# Nanobody variants against an Arabidopsis ubiquitin-like domain

The target is the ubiquitin-like domain of putative small ubiquitin-related modifier 4 from Arabidopsis thaliana.

Target sequence: THVTLKVKGQDEEDFRVFWVRRNAKLLKMMELYTKMRGIEWNTFRFLFDGSRIREYHTPDELERKDGDEIDAMLCQQSG

Starting nanobody, numbered sequentially: AVQLQASGGGFVQPGGSLRLSCAASGFTFSNYAMGWFRQAPGKEREFVSAISSSGGSTHYADSVKGRFTISRDNSKNTVYLQMNSLRAEDTATYYCARIEVIDDDDVVAFSPKGVWGQGTQVTVSS

All structures and binding outcomes here are computed predictions, not measurements.

## Mutant 1

E100->L/I102->L/D106->L/P112->G is predicted to bind worse than the starting design, which remains the current lead. In the binder's CDR3 loop, I102 lies against target L32 and M36, while D106 forms a salt bridge with target R21. Leucine cannot keep that charge pair, which may contribute, but the mutant has no reliable pose to confirm it.

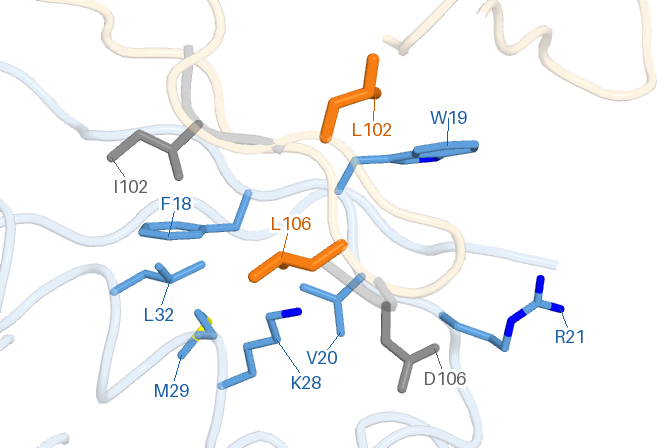
D106->L and I102->L near target R21, K28 and L32, with old side chains gray, new ones orange and target residues blue. The close-ups each come from a single predicted structure, whose polar contacts are dashed; only those that persist from model to model count as bonds in the text.

## Mutant 2

D105->T/V108->L/A109->K/F110->L is also predicted to bind worse. Binder V108 and F110 make backbone hydrogen bonds with target strand residues W19 and V17, and A109 rests against target F18 and M36. The new contacts are uncertain, but lysine plausibly suits that nonpolar patch poorly.

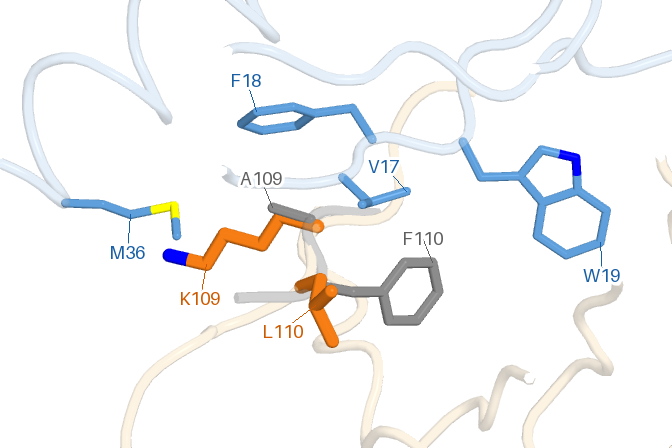
A109->K and F110->L beside target V17, F18, W19 and M36.

## Mutant 3

With F110->N/S111->F, predicted binding is worse. Polar asparagine removes the ring covering target V17 and W19. Adding a ring at binder position 111, where serine only grazes target R16 and M36, apparently does not compensate, though the mutant cannot be placed confidently.

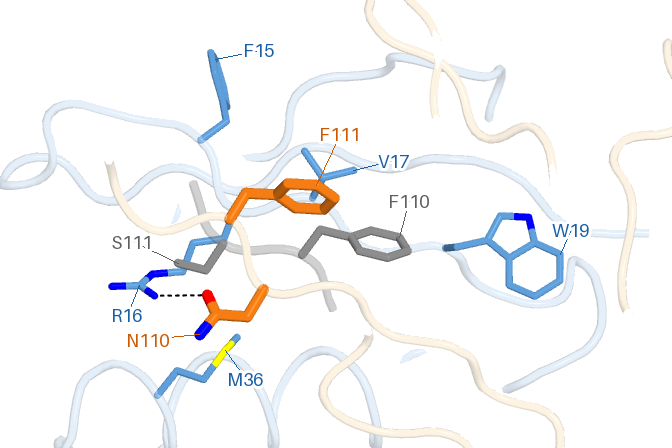
F110->N and S111->F with target R16, V17, W19 and M36.

## Mutant 4

D104->M/D105->A/D106->Y/V108->I is predicted to bind worse. Three binder acids disappear, including D104 and D106, which pair with target K28 and R21. Lost charge complementarity is a reasonable inference, although no dependable pose emerges.

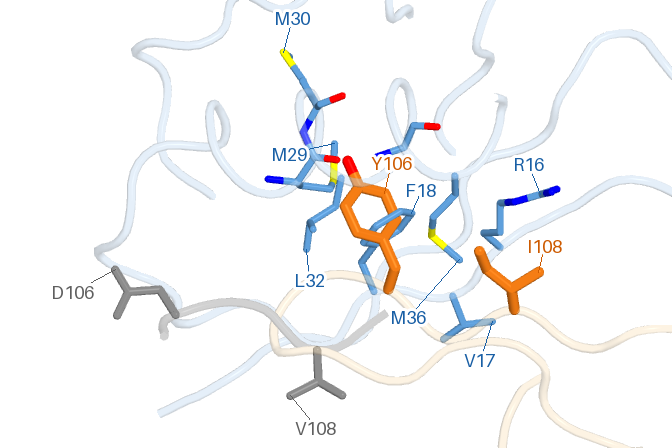
D106->Y and V108->I, laid onto the current lead's pose, with target F18, L32 and M36.

## Mutant 5

The prediction for V107->Y/F110->R is worse binding. Binder V107 nestles among target F18, V20, K28, M29 and L32, between strand and helix. Tyrosine may be too large there, while arginine puts charge on a nonpolar contact. The resulting arrangement is unresolved.

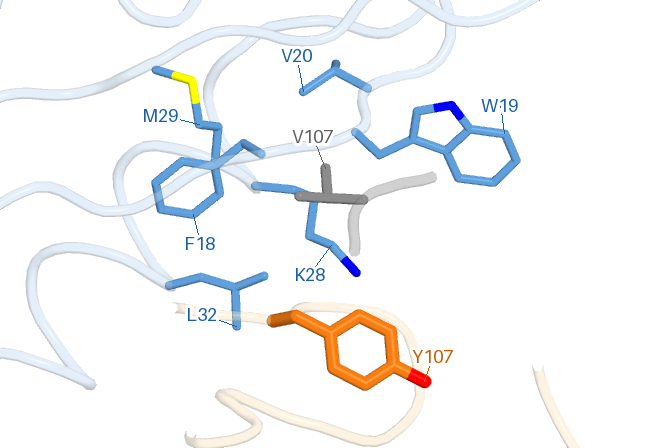
V107->Y, laid onto the current lead's pose, among target F18, V20, M29 and L32.

## Mutant 6

H59->I/D104->T/V107->A/P112->I is predicted to bind worse. Alanine would fill less of the hollow around binder position 107, threonine cannot form a salt bridge with target K28, and isoleucine replaces a ring touching target W19. Without a trustworthy pose, these remain possible causes.

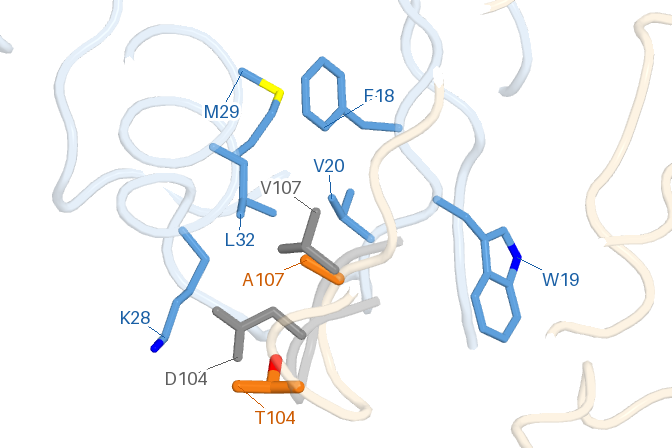
V107->A and D104->T near target V20, K28 and L32.

## Mutant 7

V107->L/S111->E likewise gives worse predicted binding. Leucine keeps valine's nonpolar character but may fit its hollow poorly. Glutamate adds charge where serine scarcely meets the target. Either could be responsible, and the mutant's placement is uncertain.

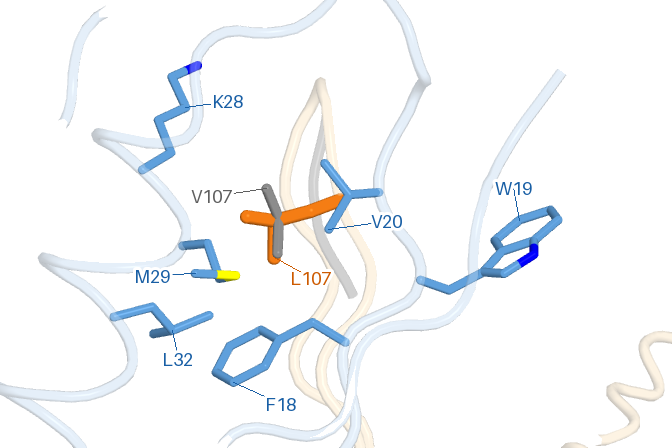
V107->L among target F18, V20, M29 and L32.

## Mutant 8

H59->Y/S111->R is predicted to bind far better and becomes the current lead. In CDR2, tyrosine keeps histidine's contact with target W19. Binder R111 now lies along target R16, which serine only brushes. Despite their like charges, arginines can stack their flat ends, so added packing may outweigh repulsion.

Neither replacement is tested alone. The gain comes despite binder D104 losing its salt bridge to target K28, and D106 its backbone hydrogen bond to target R21.

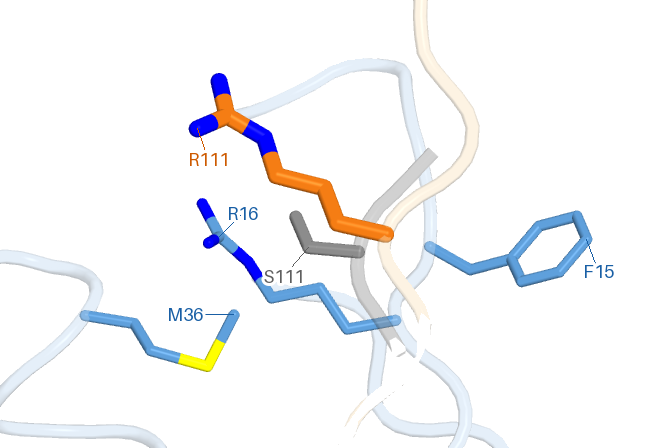
S111->R beside target F15, R16 and M36.

## Mutant 9

N31->T/A109->P/R111->V/P112->S is predicted to bind far worse than the current lead. Proline may distort the binder segment paired with the target strand, and valine lacks arginine's reach toward target R16. Binder P112, which touches target F15, is also replaced. No reliable pose distinguishes these explanations.

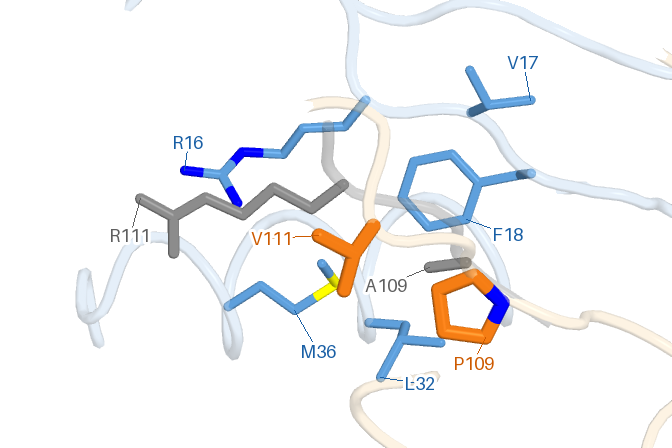
A109->P and R111->V near target R16, F18 and M36.

## Mutant 10

For N31->T/A109->V/R111->V/P112->S, predicted binding is again far worse. Binder V109 keeps target F18 and M36 and adds L32, but V111 trades target R16 for M36, and S112 only skims target F15. Framework contacts with target T4, K6 and F15 disappear, while binder position 31 still makes no steady contact. The drop occurs without proline at 109, so suspicion falls on the shared replacements at 111 and 112.

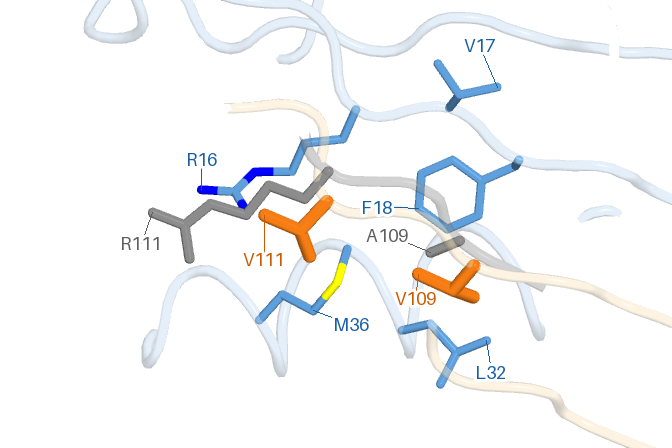
A109->V and R111->V with target R16, F18, L32 and M36.

## Mutant 11

V108->L/R111->W is predicted to bind far worse. Leucine preserves the backbone bond and packing with target W19. Tryptophan keeps target R16 and also reaches F18, Y33 and M36, but the pose shifts and framework contacts rearrange. Its bulk may displace the binder, though the contacts do not clearly explain so large a loss.

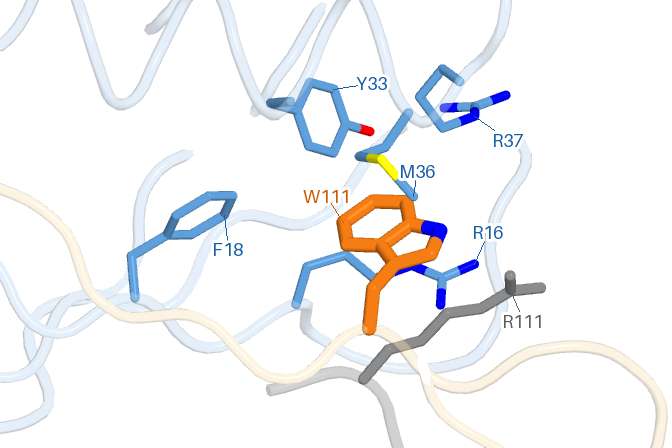
R111->W against target R16, F18, Y33 and M36.

## Mutant 12

Y59->H/F110->W/P112->E/K113->N is predicted to bind better, and all four replacements enter the current lead. Binder W110 retains phenylalanine's contacts with target V17 and W19, and its larger ring extends to T4.

Binder E112 forms a salt bridge with target K6 and a backbone hydrogen bond with target F15, despite sitting near the target's acidic D14. Unlike proline, glutamate has a backbone NH, which may help extend the strand pairing. Binder N113 hydrogen-bonds to target D14, where lysine has no steady contact. The pose shifts, and the restored H59 only grazes target W19, suggesting that tyrosine is dispensable here.

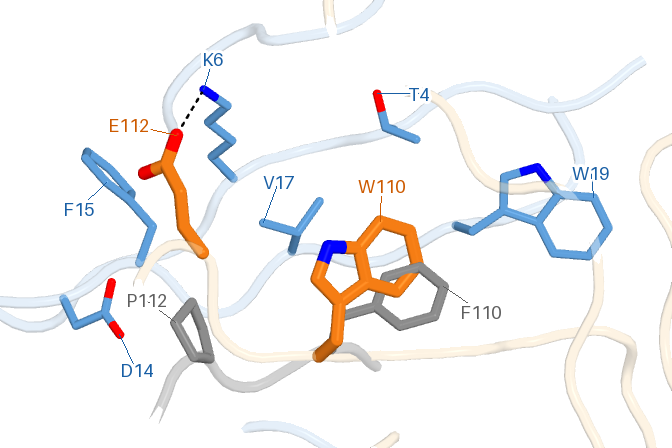
F110->W and P112->E along target T4, K6, F15, V17 and W19.

## Mutant 13

G56->S/D103->S/A109->S/W110->F is predicted to bind far worse than the current lead. Binder S103 loses aspartate's salt bridge with target K28, and F110 keeps target V17 but gives up T4 and W19. Binder S109 gains a hydrogen bond to the backbone of target V17, apparently too little to compensate. Position 56 stays out of steady contact.

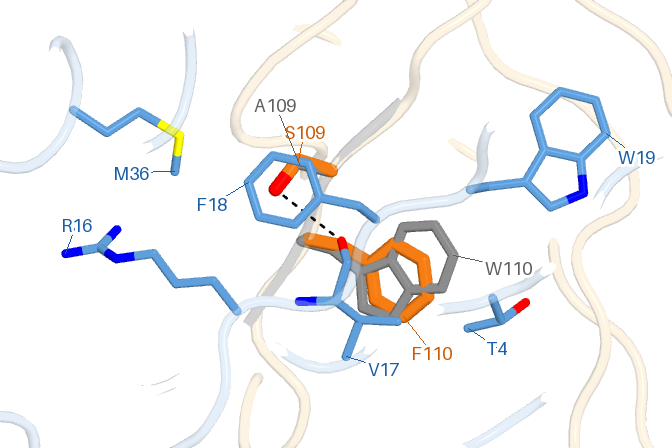
W110->F and A109->S near target T4, V17, F18 and W19.

## Mutant 14

With D103->F/W110->F, predicted binding is far worse too. Binder F103 touches target K28 but cannot pair with its charge, and F110 again loses target T4 and W19. This mutant and the previous one suggest that the acid at 103, the larger ring at 110, or both matter.

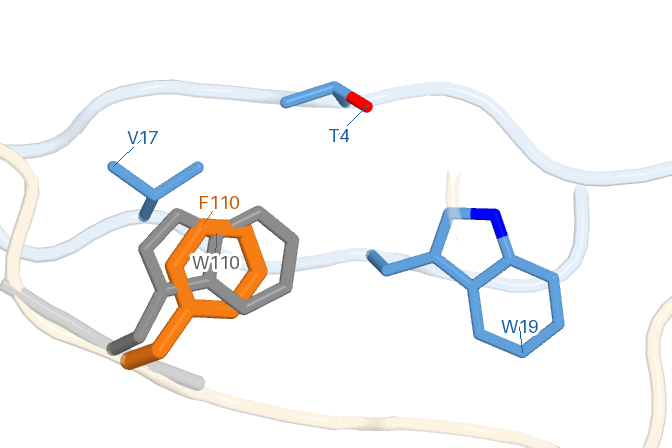
W110->F beside target T4, V17 and W19.

## Mutant 15

V101->Y/A109->V is predicted to bind better and takes over as the current lead. Tyrosine meets the same target helix residues as valine, L32 and M36, with a broader side chain. Binder V109 keeps target F18 and adds M36. Fuller coverage of this nonpolar patch may explain the gain, though neither replacement is isolated. A109->V also appears in mutant 10, so that loss probably reflects its companions or the different background.

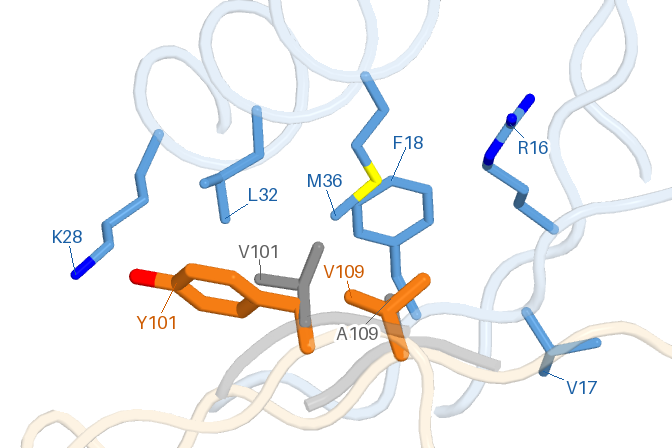
A109->V and V101->Y against target F18, L32 and M36.

## Mutant 16

Y101->I/V109->L/E112->N/N113->K is predicted to bind worse, leaving the current lead unchanged. Binder I101 loses target M36, while L109 adds target R16. The backbone bonds at binder positions 112 and 113 survive, but N112 lacks the salt bridge to target K6, and K113 loses the other hydrogen bond to target D14. These side-chain losses may explain the decline, even though framework E44 now pairs with target K6.

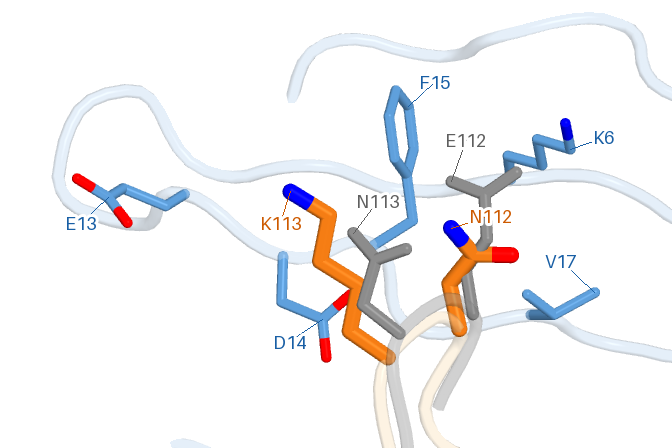
E112->N and N113->K near target K6, D14 and F15.

## What the predictions favor

Mutant 15 ranks highest and is predicted to bind far better than the start, from which it differs by V101->Y/A109->V/F110->W/S111->R/P112->E/K113->N.

Final sequence: AVQLQASGGGFVQPGGSLRLSCAASGFTFSNYAMGWFRQAPGKEREFVSAISSSGGSTHYADSVKGRFTISRDNSKNTVYLQMNSLRAEDTATYYCARIEYIDDDDVVVWRENGVWGQGTQVTVSS

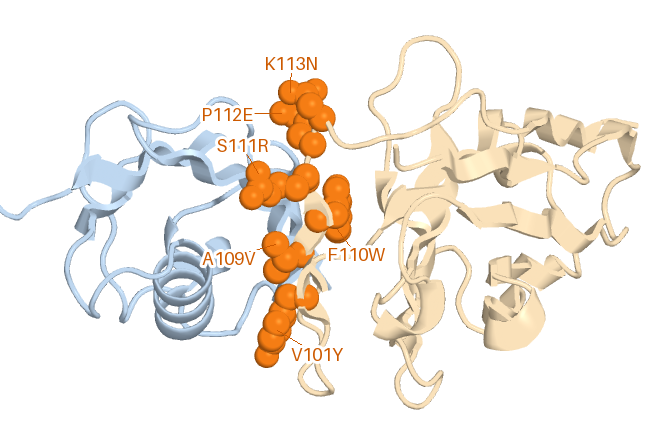
The final complex, with the target pale blue, the binder pale orange and side chains that differ from the start as orange spheres.

The predictions favor a CDR3 that runs along the target's strand and adjoining loop, with binder positions 108, 110 and 112 making backbone hydrogen bonds to target W19, V17 and F15. They favor compact valines at 107 to 109, tryptophan at 110 across target T4, V17 and W19, and tyrosine at 101 against the helix.

Around this nonpolar core, the preferred binder has acids at 103, 105 and 106 facing target K28 and R21, arginine at 111 along target R16, glutamate at 112 for target K6, and asparagine at 113 for target D14.

Designs fare worse in the predictions when they strip those acids, resize 107, put lysine, serine or proline at 109, shrink the ring at 110, or exchange R111 for a nonpolar residue. Because every mutant combines replacements, these preferences are best supported as combinations.